# Side-chain replacements in a nanobody designed against Vsr

The target is the DNA mismatch endonuclease Vsr from Acidisoma cellulosilyticum.

Target sequence: MAAIRTGNTKPELAVRRALHARGFRYRLHVKALPGTPDLVMPGRRVAVFVHGCFWHGCLKCDRGIRRPKENAEFWAKKLTQNQARDSRNVVDLQALGWRVVTFWECDTRSKEKLESAIDGLQTFVRV

Starting nanobody, numbered sequentially along the chain: QVQLVESGGGLVQAGGSLRLSCAASGRTFSLIVMGWFRQAPGKEREFVAAIDVVTGSTYYADSVKGRFTISRDNAKNTVYLQMNSLKPEDTAVYYCAAKRTALQTFRPEDFDYWGQGTQVTVSS

This is the structural model for those sequences.
Amino acid sequence: MAAIRTGNTKPELAVRRALHARGFRYRLHVKALPGTPDLVMPGRRVAVFVHGCFWHGCLKCDRGIRRPKENAEFWAKKLTQNQARDSRNVVDLQALGWRVVTFWECDTRSKEKLESAIDGLQTFVRV
Amino acid sequence: QVQLVESGGGLVQAGGSLRLSCAASGRTFSLIVMGWFRQAPGKEREFVAAIDVVTGSTYYADSVKGRFTISRDNAKNTVYLQMNSLKPEDTAVYYCAAKRTALQTFRPEDFDYWGQGTQVTVSS
Repeated sequence: MAAIRTGNTKPELAVRRALHARGFRYRLHVKALPGTPDLVMPGRRVAVFVHGCFWHGCLKCDRGIRRPKENAEFWAKKLTQNQARDSRNVVDLQALGWRVVTFWECDTRSKEKLESAIDGLQTFVRV
Repeated sequence: QVQLVESGGGLVQAGGSLRLSCAASGRTFSLIVMGWFRQAPGKEREFVAAIDVVTGSTYYADSVKGRFTISRDNAKNTVYLQMNSLKPEDTAVYYCAAKRTALQTFRPEDFDYWGQGTQVTVSS
């Protein structure tokens, strides 16, 4: 159950395995960068986040859209804090000259969706 | 330093279909999200659909889910909006927009670049 850690989550590992299978080089969890991106490609200045849909409030899947009724105020505050942090991290990374790509957990569950997303990232990195 | 050019608008009968295109040119390598907004007379510009052109993730306003499909052709730096089952209330000027972030915020002020718009008119 990889969901216990904030890093090395199941969605993150799926992205890394797909990248590894294609021979990508990347660094993991670079703490010197805003938000400690899940992985970075320094030569192209690309930073990648892999977001859990519940924790970051994905707008396209049920896991992100449906909110807990129990302790609703606590979870709403937590989501707002996470989204504000996500926004700050992107702005700060861009100010440092990085391009920022985000994979969402729901995009990693289907082999077809994941492979399509990795194809897109591969093209994006090459520019 | 990005230009967005829409095409494909026009007049169509209710129940019909149209496909809008938005071609991006200039410094497009930094674009992460492209999408569509629309504005009917007397109303504020509203979000329709968006796509992360890197990962392929898609987002839709509730009013168009199931009827509209956004897609991309990265080789052409172009996104498409396939609009099926059109209704008179879909009548609007449709604007292409783009931004450099993958943040899931779809207010007009979240987008960095805008096209000039294309008219879509759906007759009863």

Every structure and effect described here comes from computational prediction, and none was measured.

## CDR2 and the surface around the target's Asp107

The first mutant was S30G/S57H. In CDR1, Ser30 had no steady target contact, while Ser57 in CDR2 lay against the target's Lys60 and hydrogen-bonded to its Asp107. The predicted effect was positive, and this mutant became the reference, the best design so far and the basis for further replacements.

His57 kept the serine's contacts and also rested against the target's Trp104 and Asp107, whereas Gly30 only grazed its Phe124. Nearby, the binder's Gln104 gained a hydrogen bond to the backbone of the target's Gly57. An imidazole ring can cover an aromatic neighbor while still bonding to a carboxylate, so histidine was the likelier contributor, although the replacements were not separated.

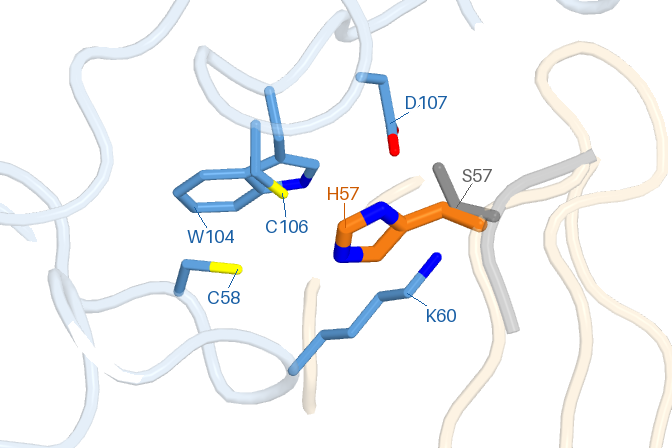
S57H beside the target's Lys60, Trp104 and Asp107, with the old side chain in gray, the new one in orange and target residues in blue. The close-ups each come from a single predicted structure, whose polar contacts are dashed; the text counts only contacts that most of the models share.

V54Y/H57L altered that histidine together with Val54, which sat against the target's Val101, Leu121 and Phe124. The predicted effect was strongly negative, and the reference stayed. No reliable binding arrangement emerged, so there were no new contacts to read. Tyrosine may have been too bulky for the valine's hydrophobic site, and leucine cannot hydrogen-bond to the target's Asp107. Either could have been responsible.

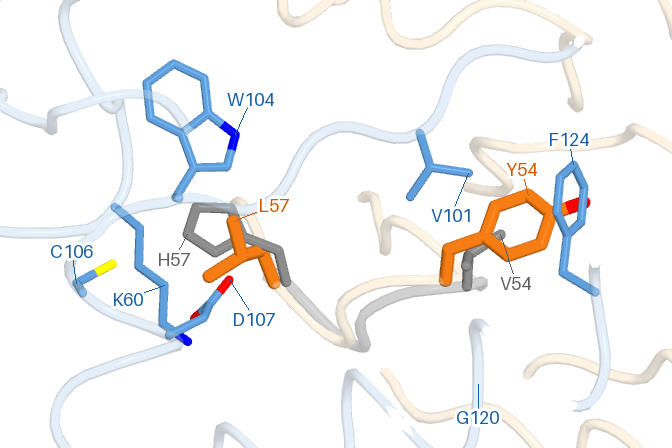
V54Y/H57L laid onto the reference's pose, near the target's Lys60, Val101, Trp104, Asp107 and Phe124.

## CDR1 and CDR3 near the target's Gln94, Arg99 and Phe124

F29W enlarged a CDR1 ring that rested on the target's Arg99 and Val127. The predicted effect was neutral, and the replacement was not adopted at this point. Trp29 touched the same residues, and the binder's Thr55 picked up the target's Phe103. The larger ring apparently fitted but found little more to do.

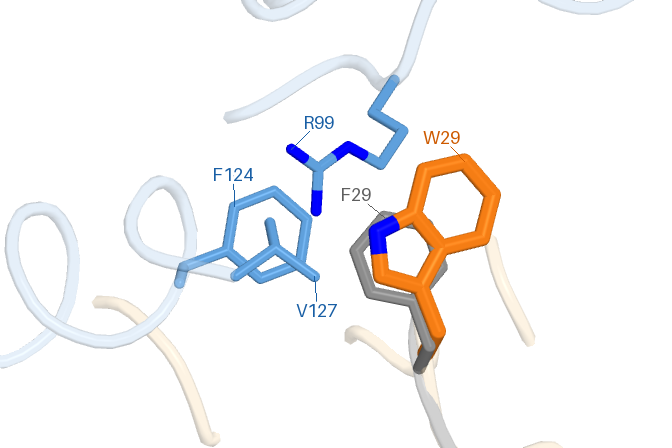
F29W with the target's Arg99, Phe124 and Val127.

R100K changed a CDR3 residue that used its backbone to hydrogen-bond to the target's Gln94. Here the predicted effect was positive, and Lys100 was carried forward. The backbone bond persisted, as did the charge. The binder's Thr55 again reached the target's Phe103, but that had also happened with F29W to no benefit, so the contacts did not explain the gain.

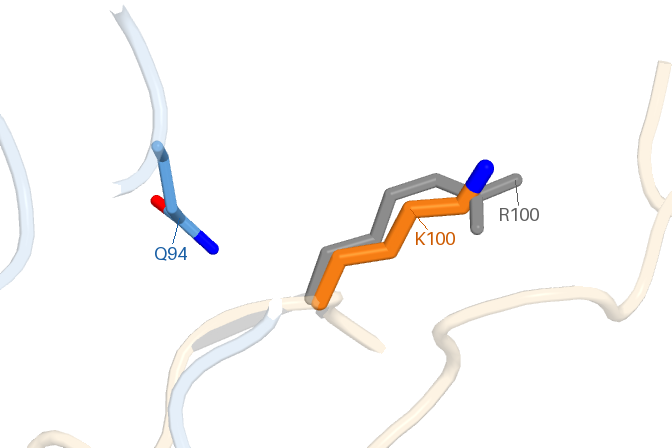
R100K next to the target's Gln94.

Next came I32Y, at a CDR1 isoleucine that leaned on the target's Phe124. Its predicted effect was negative, and Ile32 stayed. The tyrosine kept that contact, reached the target's Val100 and hydrogen-bonded to its backbone, while the binder's Ala102 and Leu103 found new partners too. However, the binder's Val54 lost the target's Leu121, and the binder's Gln104 lost the target's Gly57 and Cys58. The large ring probably shifted the nanobody, trading established contacts for less useful ones.

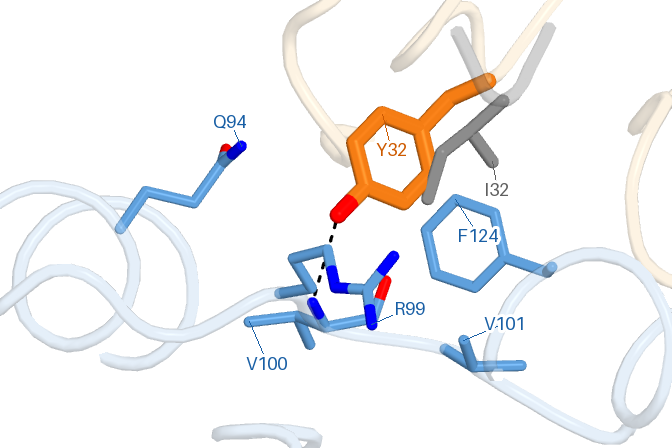
I32Y among the target's Arg99, Val100, Val101 and Phe124.

F29W/I32V revisited both CDR1 positions. In the current reference, Phe29 lay against the target's Arg99 and Ile32 against its Phe124. The pair had a positive predicted effect and became the new reference.

Trp29 now spanned the target's Arg99 and Val127, and Val32 retained its Phe124 contact with one carbon fewer. Because F29W had been neutral before Lys100 was introduced, valine was the more probable source of the gain, though it was never tested alone. A smaller hydrophobic side chain may have let the surfaces settle together more comfortably.

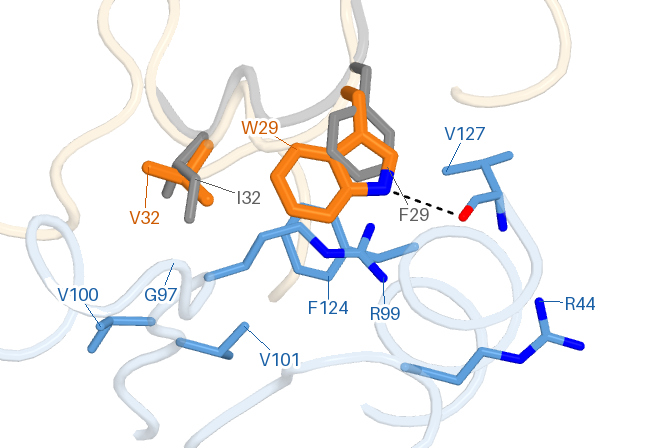
F29W/I32V with the target's Arg99, Val101, Phe124 and Val127.

## Around the target's Leu59 loop and the neighboring patches

In Y59K/L103I, the residues replaced were Tyr59 of CDR2, which touched the target's Leu59, and Leu103 of CDR3, which touched the helical target residues Ser87 and Val90. The predicted effect came out negative, so neither was kept. Lys59 and Ile103 had the same partners as before, leaving the cause unclear. Lysine may have been unwelcome near the target's positively charged Lys60, or isoleucine's earlier branch point may have fitted the helix less well.

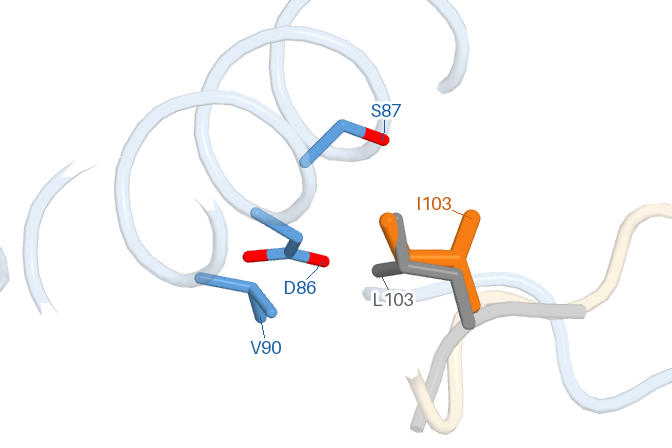
L103I against the target's Asp86, Ser87 and Val90.

W29V/Y59V exchanged two aromatic residues for valines: Trp29, over the target's Arg99 and Val127, and Tyr59, beside its Leu59. The predicted effect was essentially nil, and the reference was unchanged. Val29 merely brushed the target's Arg99, while Val59 still met its Leu59. Unless opposing effects cancelled, neither ring was essential.

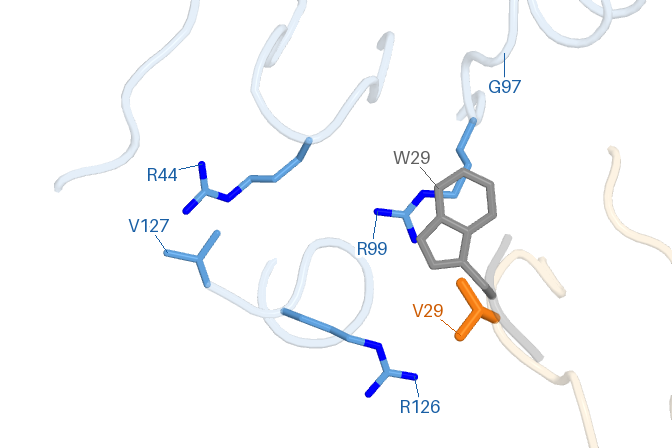
W29V near the target's Arg99 and Val127.

T55V replaced the hydroxyl of a CDR2 threonine with a methyl group, at a position contacting the target's Phe103 and Ala117. Again the predicted effect was neutral, and Thr55 remained. Valine, which has nearly the same shape, made the same contacts. This suggested that size mattered more here than polarity.

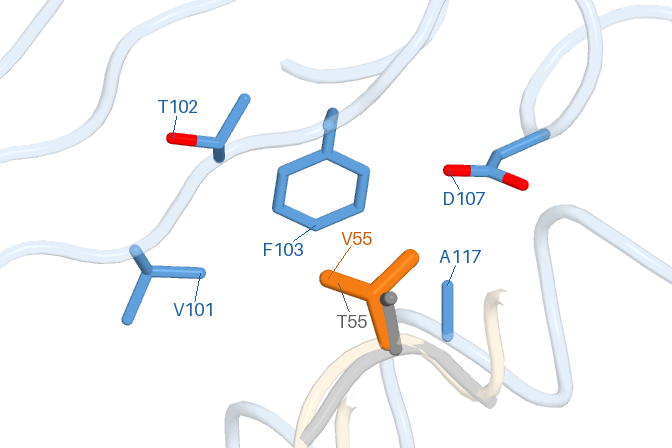
T55V beside the target's Phe103 and Ala117.

W29S/H57S put serine in place of both Trp29, which covered the target's Arg99 and Val127, and His57, which engaged its Lys60, Trp104 and Asp107. This carried a negative predicted effect and was set aside.

Ser29 made only faint contact with the tryptophan's partners. Ser57 still touched the target's Lys60 and hydrogen-bonded to its Asp107, but no longer reached its Trp104. Since shrinking position 29 had been tolerated in the valine mutant, losing the histidine ring was the likelier cause, consistent with the first mutant. A cost from the polar Ser29 could not be excluded.

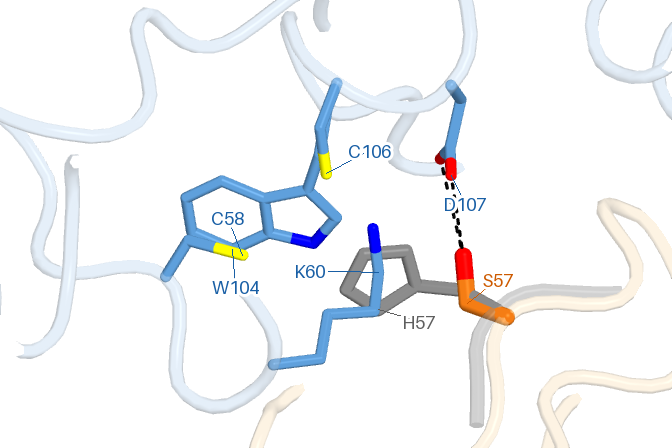
H57S with the target's Lys60, Trp104 and Asp107.

Y59M/Q104L combined a replacement at Tyr59, next to the target's Leu59, with one at Gln104 in CDR3. That glutamine hydrogen-bonded to the backbone of the target's Gly57 and Leu59 and nestled against its Cys58, Leu59 and Trp104. The predicted effect was severely negative, and the mutant was dropped.

The prediction gave no trustworthy complex. Position 59 had accepted valine earlier, so suspicion fell mainly on Q104L. Leucine lacks an amide and could have left the target loop's backbone groups covered but without hydrogen-bond partners.

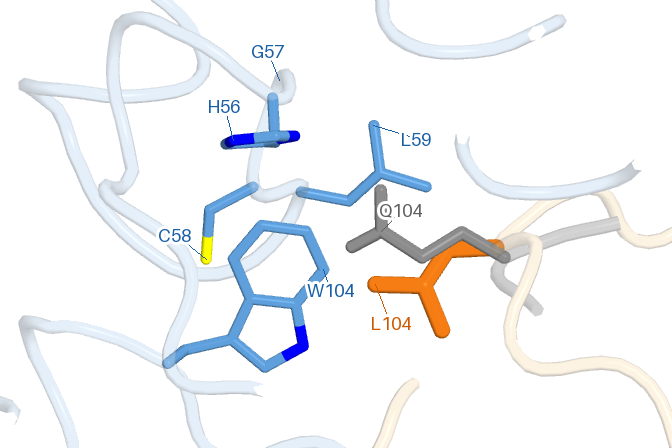
Q104L at the target's Gly57, Cys58, Leu59 and Trp104.

## The target's central strand and adjoining helices

V32M lengthened the binder side chain resting on the target's Phe124. On its own it had a large negative predicted effect, and Val32 was retained. Methionine kept that contact and extended to the target's Val101, but the binder's Thr55 came away from the target's Ala117. As with tyrosine, reaching farther from position 32 coincided with a loss in CDR2, which pointed to limited room.

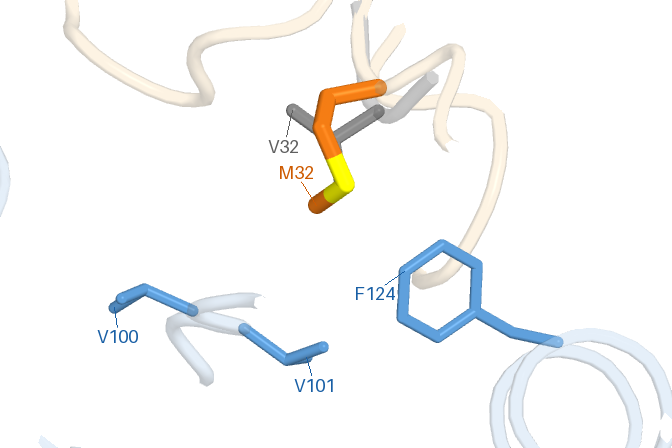
V32M with the target's Val100, Val101 and Phe124.

H57F/T101Y changed His57, with its hydrogen bond to the target's Asp107 and contacts with its Lys60 and Trp104, along with Thr101 of CDR3, which only skimmed the target's Val90 and Gln94. The predicted effect was sharply negative, leaving the reference in place.

Phe57 touched the target's Lys60, Phe103, Asp107 and Ala117, but lost its Trp104 and could not make the hydrogen bond. Tyr101 sat more firmly on the target's Val90 and Gln94. Meanwhile the binder's Val32 left the target's Phe124, and the framework residue Arg72 lost a hydrogen bond to the backbone of the target's Ser116. Either the missing polar group or the added bulk might have displaced the nanobody.

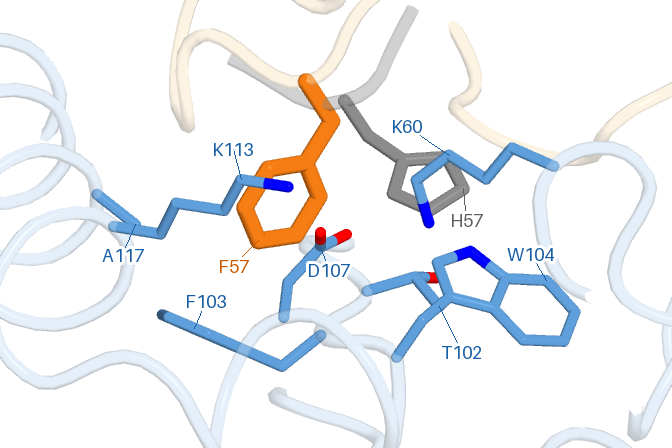
H57F among the target's Lys60, Phe103, Trp104, Asp107 and Ala117.

W29Y/A102F replaced Trp29, over the target's Arg99 and Val127, and Ala102 of CDR3, which lightly touched the target's Val90, Val100 and Thr102. A strongly negative predicted effect ruled the pair out. Tyr29 just grazed the target's Val127, and Phe102 pressed against its Thr102 and Trp104. Given the range of residues tolerated at position 29, crowding by Phe102 seemed the better explanation, though it was not isolated.

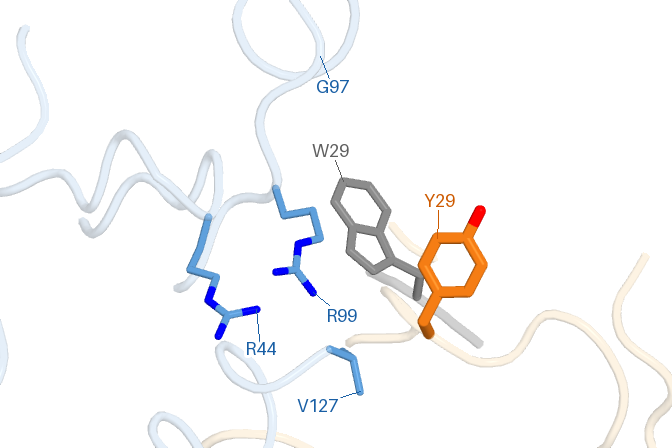
W29Y near the target's Arg99 and Val127.

T55I returned to the binder threonine lying against the target's Phe103 and Ala117. The predicted effect was negative, so threonine stayed. Ile55 held on to the target's Ala117 but not its Phe103. The binder's Thr58 gained a hydrogen bond to the target's Lys60, while the binder's Arg72 lost its bond to the target's Ser116. With valine neutral here, isoleucine's extra carbon was probably more than the site could take.

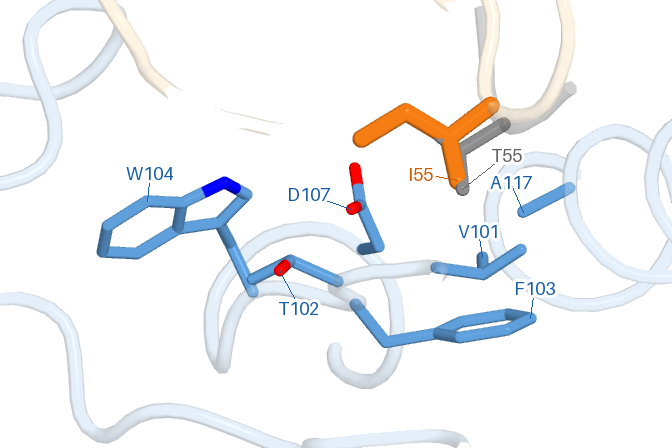
T55I with the target's Phe103, Asp107 and Ala117.

V32N/L103H introduced polar residues at Val32, against the target's Phe124, and Leu103, against its Ser87 and Val90. For this pair the predicted effect was heavily negative, and neither replacement was kept. No dependable docking arrangement was found. Burying polar groups on largely nonpolar surfaces costs them their water partners, a plausible problem at either site.

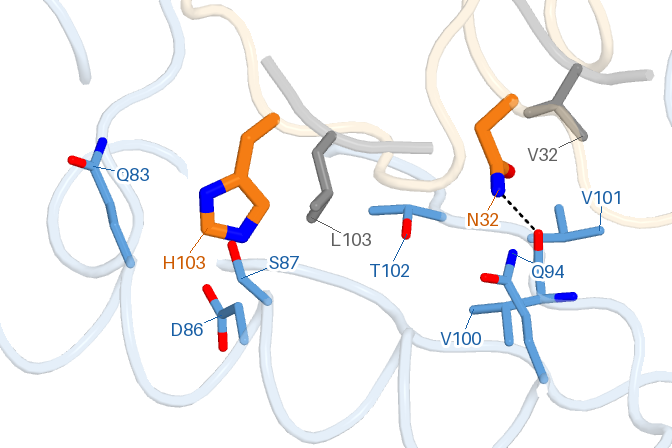
V32N/L103H with the target's Asp86, Ser87, Val100 and Val101.

G30D added an acidic side chain where the binder's Gly30 made only slight contact with the target's Arg99 and Phe124. The predicted effect was negative, and glycine was retained.

Asp30 formed a salt bridge with the target's Arg99. The binder's Trp29 exchanged its packing against that arginine for a backbone hydrogen bond, and the binder's Arg72 lost its bond to the target's Ser116. The salt bridge apparently did not repay the rearrangement, perhaps because aspartate could not adopt a loop shape available to glycine.

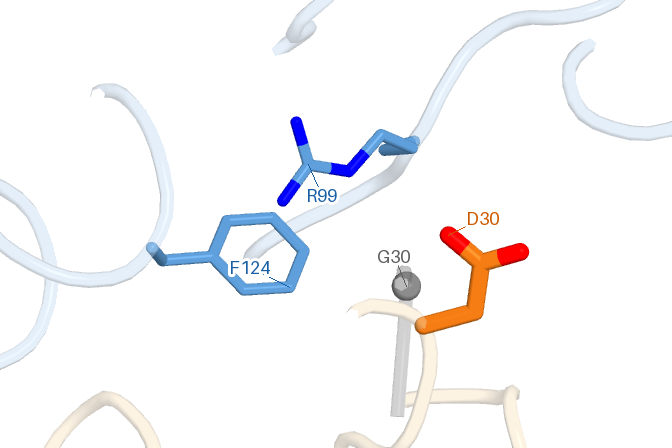
G30D beside the target's Arg99 and Phe124.

## The whole interface

The best design overall was the reference established by F29W/I32V, which carried F29W/S30G/I32V/S57H/R100K relative to the start. Together these had a large positive predicted effect, and the interface was modelled with confidence.

Final sequence: QVQLVESGGGLVQAGGSLRLSCAASGRTWGLVVMGWFRQAPGKEREFVAAIDVVTGHTYYADSVKGRFTISRDNAKNTVYLQMNSLKPEDTAVYYCAAKKTALQTFRPEDFDYWGQGTQVTVSS

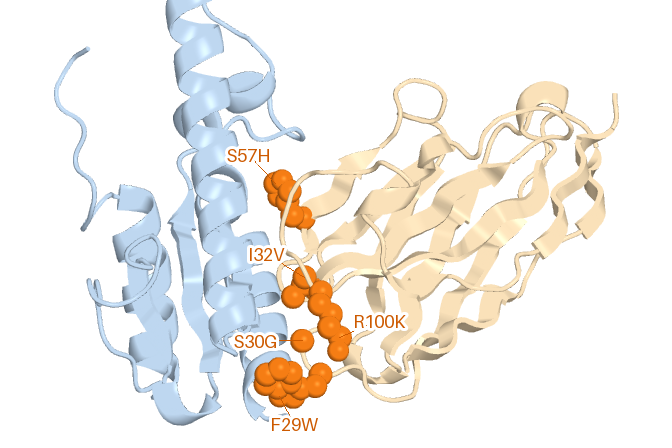
The final complex, with the target in pale blue, the binder in pale orange and side chains that differ from the start as orange spheres.

The predictions favored compact side chains over the target's hydrophobic patch. That meant valine at binder position 32 against the target's Phe124, with Val54 retained against its Val101, Leu121 and Phe124, and threonine or valine at 55 against its Phe103 and Ala117. Leu103 covered the target's Ser87 and Val90, though its replacements were tested only in pairs.

At the more polar sites, the predictions favored binder side chains that could both pack and hydrogen-bond: His57 at the target's Lys60, Trp104 and Asp107, and Gln104 along its Gly57 to Leu59 loop. Here too the evidence came from paired replacements. In the binder, lysine was preferred to arginine at 100 and glycine to aspartate at 30, while positions 29 and 59 appeared more forgiving.

The clearest thing to avoid was extra bulk at binder positions 32 and 55, and possibly at 54, 101 and 102. Removing the hydrogen-bonding groups at 57 or 104, or making 32 and 103 polar, also appeared unfavorable. New contacts, even a salt bridge, generally did not improve predicted binding when established ones were lost in exchange.